Mutating a minibinder against an Acinetobacter DUF2004 domain-containing protein

The binder covers a surface of the target, a DUF2004 domain-containing protein from Acinetobacter, that takes in the edge and face of a β-sheet, a neighbouring helix and several acidic loops. It is a minibinder of 63 residues and meets this surface with its first helix, its first strand and nearby loops.

Target sequence: MPMLIHHIDAIAREKKRDVLFLHFENYIEDKDLEDNARNTVLAWLDEHGIAYTPCMGIEDESIIDGYLGDVYLELPFDEQDPQYQLVQQHLEDDEGNMKIEDVFFFVLSLEVALEIEADRQEQNDLEDQFEDDEEDPTTHGRLS

Starting binder sequence: SRFIEFIREILEYLARVFGLSDEEFEEMFNKVVRELRKNPGRRKIIFESKRGKLRVRVEARNQ

Backbone model:
Amino acid sequence: MPMLIHHIDAIAREKKRDVLFLHFENYIEDKDLEDNARNTVLAWLDEHGIAYTPCMGIEDESIIDGYLGDVYLELPFDEQDPQYQLVQQHLEDDEGNMKIEDVFFFVLSLEVALEIEADRQEQNDLEDQFEDDEEDPTTHGRLS
Amino acid sequence: SRFIEFIREILEYLARVFGLSDEEFEEMFNKVVRELRKNPGRRKIIFESKRGKLRVRVEARNQ
């Protein structure tokens, strides 16, 4: 889970906006059992020229074994954006329910991504100190 | 239930980042689960920060 969020929060900081991503509950990396919902949605995105990027899929290490099938959509979280409107109309009915049962639409706000980075920077700064600065007895984490 | 566990894992991580107590986390997670049960077609989850506090919304549209 932190690996997915790490990719998403980095995207938010780079683009300086909220991140929209799709989650596919029945995604299975075994290609013989791959969920048709994901293929259908990605084909639709391709047909309409809406760019997307696999969340975690571009790291060449063992990340692929932990890849959940999630994709980041290259568009803003903005009801006035034409591409966002098109995606919203495709994925949601008139009552705002998702049309495709196995598809979930997630938004991680820029402000959340900034909090994640601030927390990570604080940990890195503490880790770079070796002497009496090891007296960080709260290395058990701020939530633990 | 795979979807609910996915949300729980994200919320556990964010709760640590934002310094939520275990009770605050469970209350927030249970609220999300109740909203999903009330409106089973709603599958848009929004993680946001409002005045430095973590907020999670279950909505069908950008509202």

All structures and outcomes here are computed predictions, and none has been confirmed by experiment. Each candidate carries a mutation in the binder and is compared with the running best, which at first is the starting design.

What does Ser49→Ala do in the binder's first strand? The candidate ranks about the same and is not kept. Either side chain rests against target Glu111, so the serine hydroxyl appears to add little in this setting.

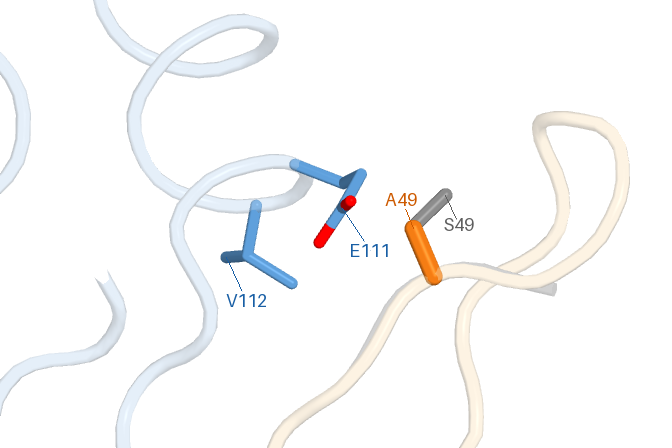
Ser49→Ala, with the old side chain in gray, the new one in orange, and target Glu111 and Val112 in blue. Each close-up shows one of several predicted models, with close polar atoms joined by dashes; the text counts only contacts that most of the models share.

How does Arg43→Glu fare in the loop leading into that strand? It ranks worse. Arginine lies against target Met98, Glu101 and Phe104 and hydrogen-bonds to the Glu101 backbone, while its own backbone pairs with target Phe105. Glutamate only grazes this patch, and binder Gly41 and Arg2 lose hydrogen bonds too. A shorter, negative side chain probably suits this acidic loop poorly, and it cannot donate to a backbone carbonyl.

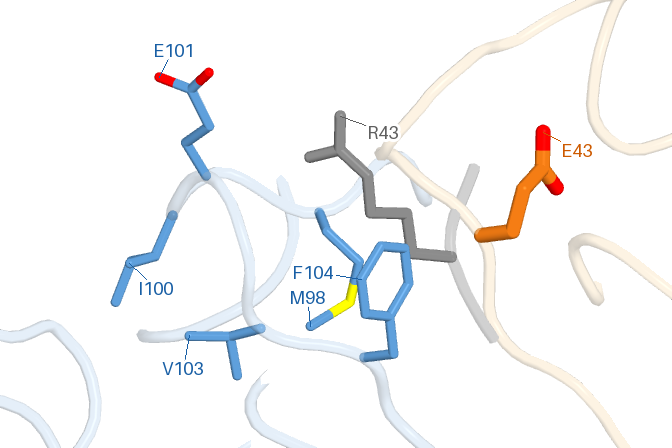
Arg43→Glu beside target Met98, Glu101 and Phe104.

What follows from Ile45→Arg, within the first strand? This candidate ranks far worse. Isoleucine sits against target Phe106 while its backbone hydrogen-bonds to target Phe105 and Val107, extending the sheet. With arginine the binder cannot be placed reliably, plausibly because burying a charge in this nonpolar seam is costly.

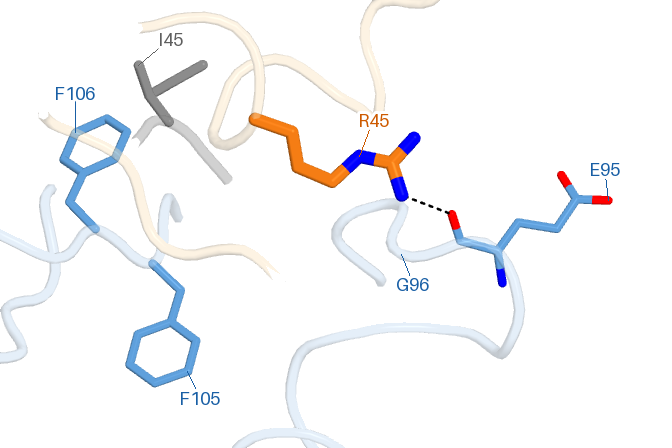
Ile45→Arg with target Glu95, Gly96, Phe105 and Phe106.

Does Phe6→Tyr, in the first helix, change the ranking? Hardly at all. Phenylalanine touches target Met1, Leu4, His23, Leu68 and Phe106. Tyrosine gives up Met1 and Leu4, keeps the rest and adds a hydrogen bond to target Asp70, in what looks like an even trade.

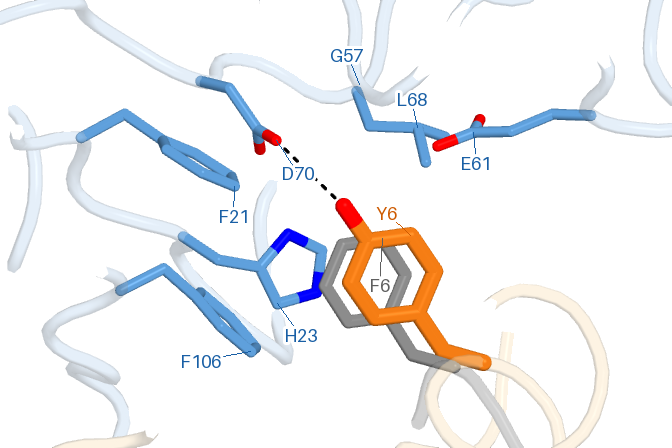
Phe6→Tyr among target His23, Leu68, Asp70 and Phe106.

Near the far end of that helix, what comes of Val17→Pro? The design ranks worse. Proline retains valine's contacts with target Glu115 and Ile116 and adds Asp119, while binder Leu14 shifts from target Ile116 to Leu108. Proline lacks the amide hydrogen used in helical hydrogen bonds, so distortion of the helix is a likely cause.

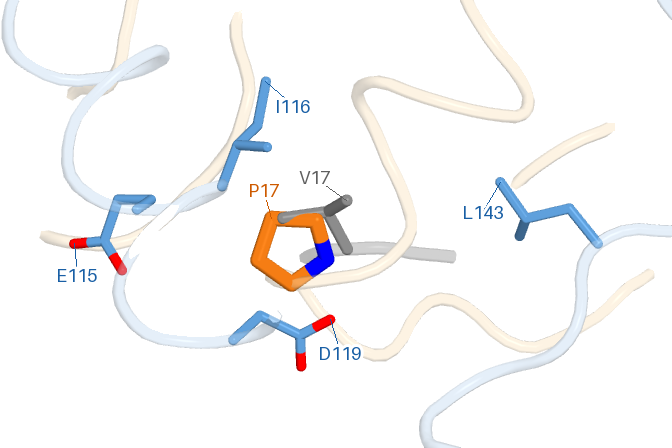
Val17→Pro next to target Glu115, Ile116 and Asp119.

Where does Glu12→Leu, also in the first helix, place the design? It comes out roughly level with the running best. Neither residue makes lasting contact with the target, so the added nonpolar surface seems to have no partner.

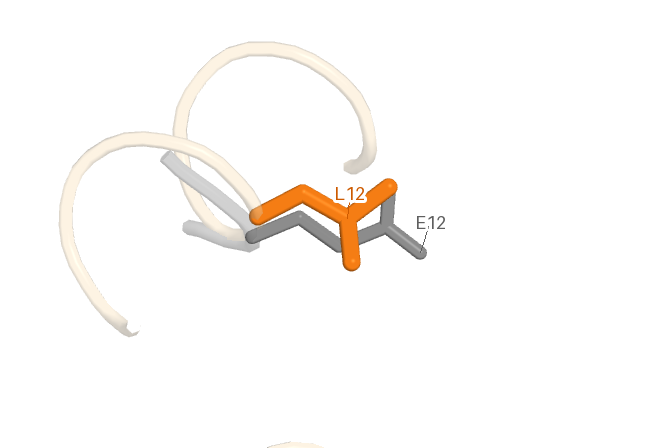
Glu12→Leu, with no target residue near enough to draw.

What is the effect of Arg61→Lys in the binder's terminal loop? The ranking barely moves. Arginine forms a salt bridge with target Glu92, hydrogen-bonds to the backbone of Asp93 and touches Gln88 and Gly96, whereas lysine merely brushes Gln88 and Glu92. These polar contacts may be worth little because water competes for them.

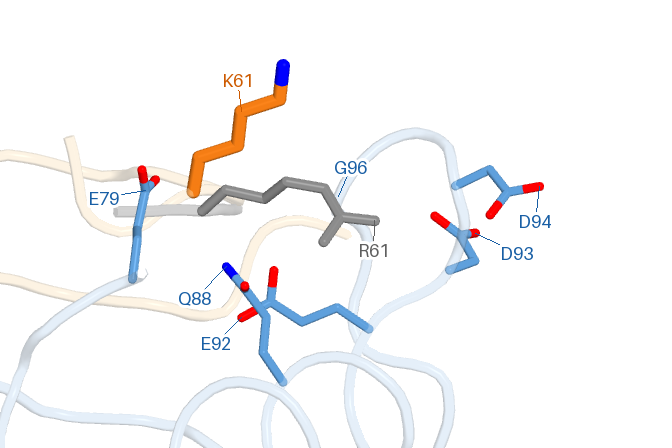
Arg61→Lys near target Gln88, Glu92, Asp93 and Gly96.

How does the first strand respond to Ile45→Leu? The candidate ranks about the same. Leucine preserves the backbone pairing with target Phe105 and Val107 and the contact with Phe106, suggesting that a similarly sized aliphatic group will serve. Binder Arg2 lets go of target Glu25 at no evident cost.

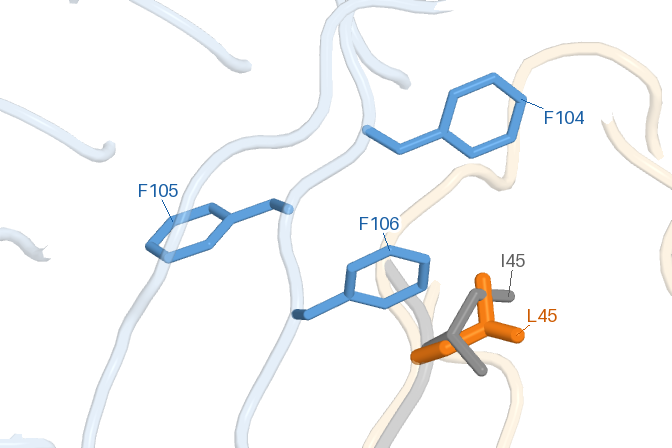
Ile45→Leu alongside target Phe104, Phe105 and Phe106.

Further along the strand, what about Phe47→Glu? It ranks far worse. Phenylalanine leans on target Phe106, and its backbone bonds to target Val107 and Ser109. The glutamate variant has no dependable predicted placement. Replacing a ring with a charge beside Phe106 probably undermines the hydrophobic support for the paired strands.

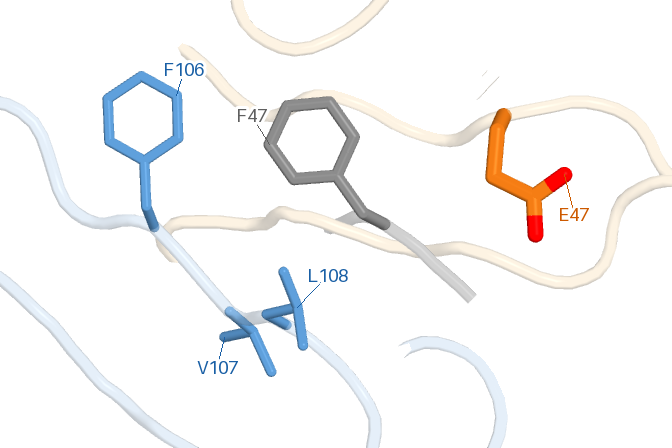
Phe47→Glu, with the variant laid onto the earlier design's pose, by target Phe106, Val107 and Leu108.

What happens with Tyr13→Met in the first helix? The rank is essentially unchanged. Methionine stays against target Ile116 and exchanges target Ile5 for Ile58. Binder Arg16 gains a salt bridge to target Asp119 while binder Leu14 loses target Val112, and these shifts may cancel.

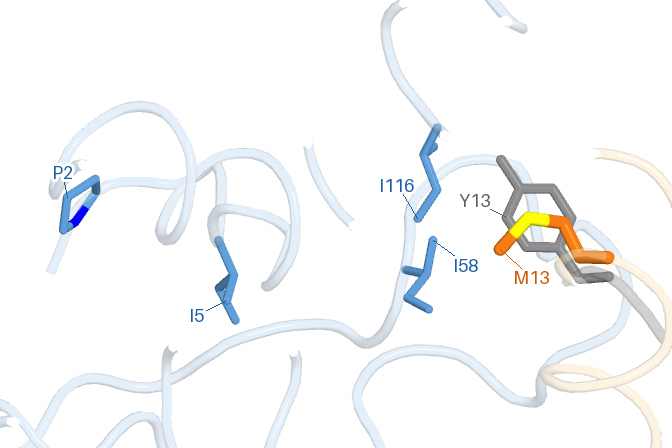
Tyr13→Met amid target Ile5, Ile58 and Ile116.

How does Phe3→Thr do at the start of that helix? It ranks better and becomes the running best. Phenylalanine lies against target Phe104 and Phe106. Threonine keeps Phe104, reaches target His23 and Glu25, and hydrogen-bonds to Glu25, while binder Ile45 now also meets Phe104. A small hydroxyl-bearing residue seems to suit this polar rim and may let the strand settle closer.

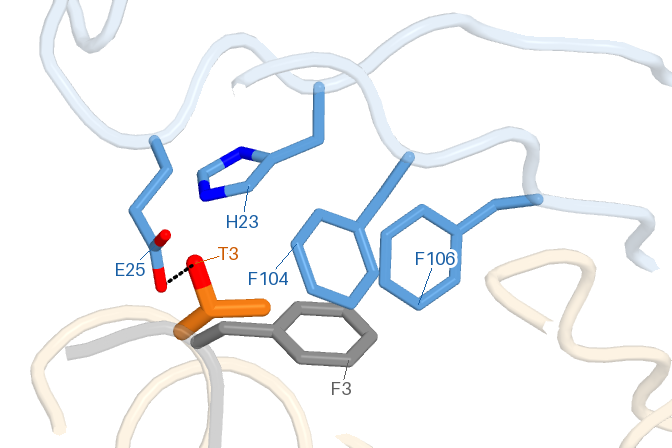
Phe3→Thr with target His23, Glu25, Phe104 and Phe106.

With binder Thr3 carried forward, what does Glu9→Asp do in the same helix? It makes no appreciable difference to the rank. Both acids touch target Met1, so side-chain length seems unimportant here, although Thr3 sits less snugly against target Glu25.

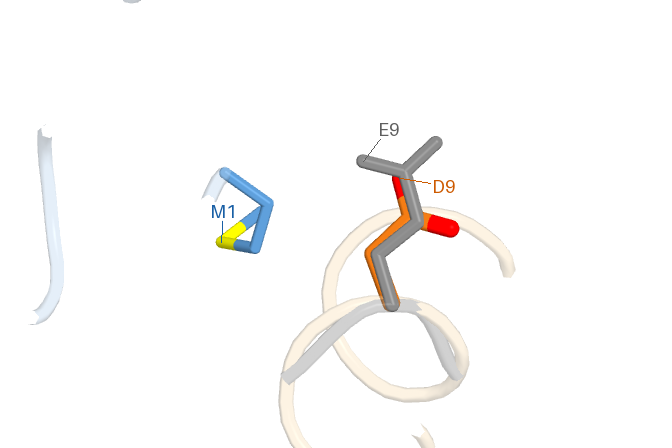
Glu9→Asp beside target Met1.

What results from Leu36→Pro in the binder's second helix? The candidate ranks worse. Leucine only skims target Phe104, and proline has no persistent contact. The following loop rearranges, however: binder Gly41 and Arg43 lose their hold on target Met98, and binder Arg42 takes over. Proline may therefore act indirectly, by disturbing the helix that positions this loop.

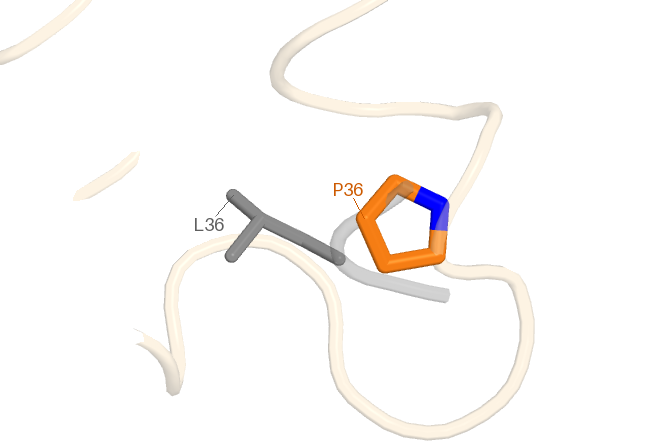
Leu36→Pro, with the old binder laid onto the new pose and no target residue close enough to draw.

How does the strand mutation Ser49→Ala fare now that the binder carries Thr3? This time it ranks better, and the running best takes on both mutations. Alanine touches target Glu111 just as serine does, so the local contact does not explain the gain. Elsewhere, the Thr3 backbone gains a hydrogen bond to target Glu25 and binder Tyr13 reaches target Ile58 and Asp60, while some close packing with target Glu25, Leu4 and Ile5 is lost. The helix may be seated differently, and evidently the same mutation can have different effects in different backgrounds.

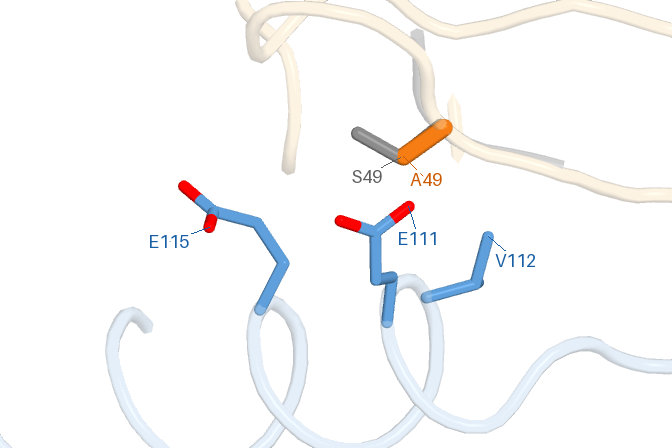
Ser49→Ala near target Glu111, Val112 and Glu115.

Where does Ile45→Tyr, in the first strand, leave this design? It ranks far worse. Like isoleucine, tyrosine contacts target Phe104 and Phe106 and pairs with Phe105 and Val107. Yet the helix contacts that arrived with binder Ala49 disappear and the earlier ones return. That alone hardly explains so large a drop, and the bulky, polar-tipped ring may also crowd the seam.

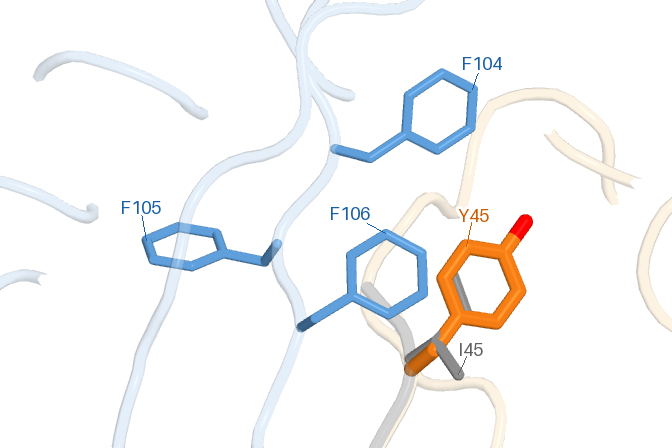
Ile45→Tyr against target Phe104, Phe105 and Phe106.

And what of Ile45→Val at the same site? It ranks on a par with the running best, which keeps isoleucine. Valine loses target Phe104 but holds Phe106 and the backbone pairing, and binder Tyr13 gains a hydrogen bond to target Arg120. Taken together, the variants here point to a need for a compact aliphatic side chain.

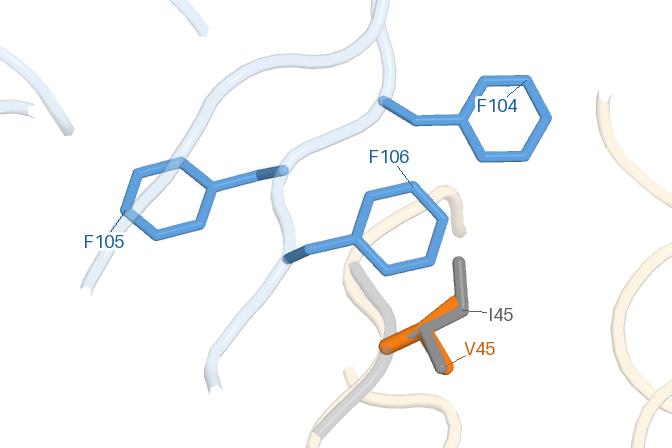
Ile45→Val by target Phe104, Phe105 and Phe106.

Back in the loop before the strand, what does Arg43→Trp bring? The design ranks worse. In the running best, arginine hydrogen-bonds to the backbone of target Met98, Ile100 and Val103. Tryptophan keeps only the contact with target Phe104 and the backbone pairing with Phe105, and binder Tyr13 and Leu14 slip off target Ile58. As with glutamate, the likely deficit is arginine's long reach and ability to donate several hydrogen bonds.

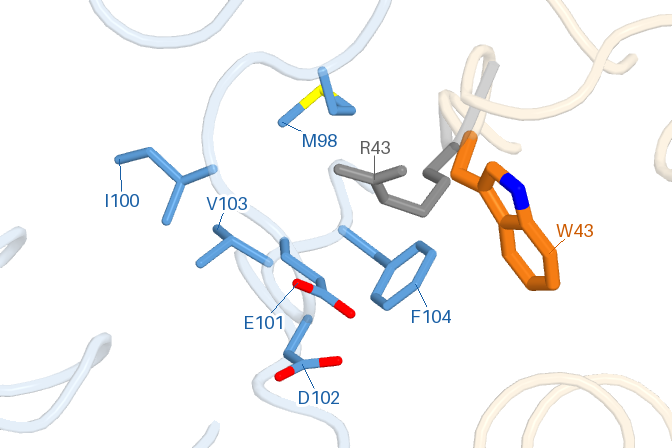
Arg43→Trp among target Met98, Ile100, Val103 and Phe104.

How does Phe6→Leu, in the first helix, compare? It ranks worse. Phenylalanine now nestles among target Phe21, His23, Leu68 and Phe106, whereas leucine reaches only His23 and Leu68. Since tyrosine is tolerated in the starting design, an aromatic ring is probably needed to span this pocket.

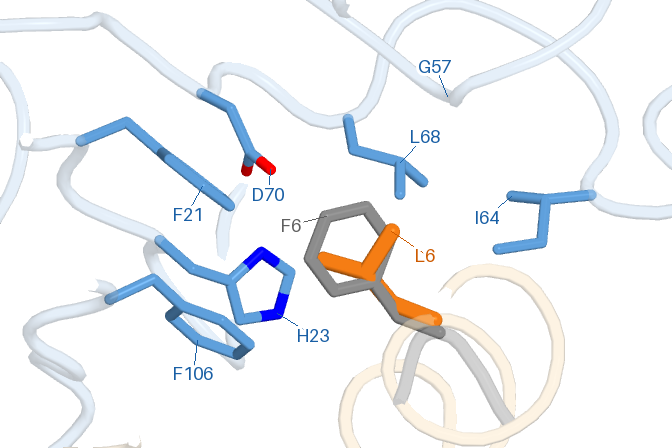
Phe6→Leu with target Phe21, His23, Leu68 and Phe106.

The best design overall carries Phe3→Thr + Ser49→Ala. It ranks better than the start, and its interface is predicted with confidence.

Final binder sequence: SRTIEFIREILEYLARVFGLSDEEFEEMFNKVVRELRKNPGRRKIIFEAKRGKLRVRVEARNQ

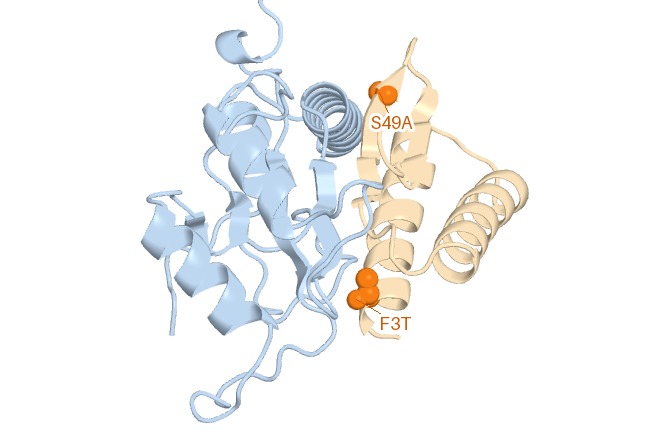
The whole final complex, with the target in pale blue, the binder in pale orange and the side chains from Phe3→Thr + Ser49→Ala as orange spheres.

The predictions favor a binder whose strand pairs with target Phe105, Val107 and Ser109 and whose nonpolar side chains gather around target Phe106. On the binder, this means a compact aliphatic residue at position 45, phenylalanine at 47 and an aromatic ring at 6. They also favor arginine at binder position 43 to engage the target backbone from Met98 to Val103, threonine at 3 beside target Glu25 and, with that threonine present, alanine at 49.

Binder positions 9, 12, 13 and 61 tolerate the mutations tried. For predicted binding, the changes to avoid are arginine or tyrosine at 45, an acid at 47, glutamate or tryptophan at 43, loss of the ring at 6, and proline at helical positions 17 and 36.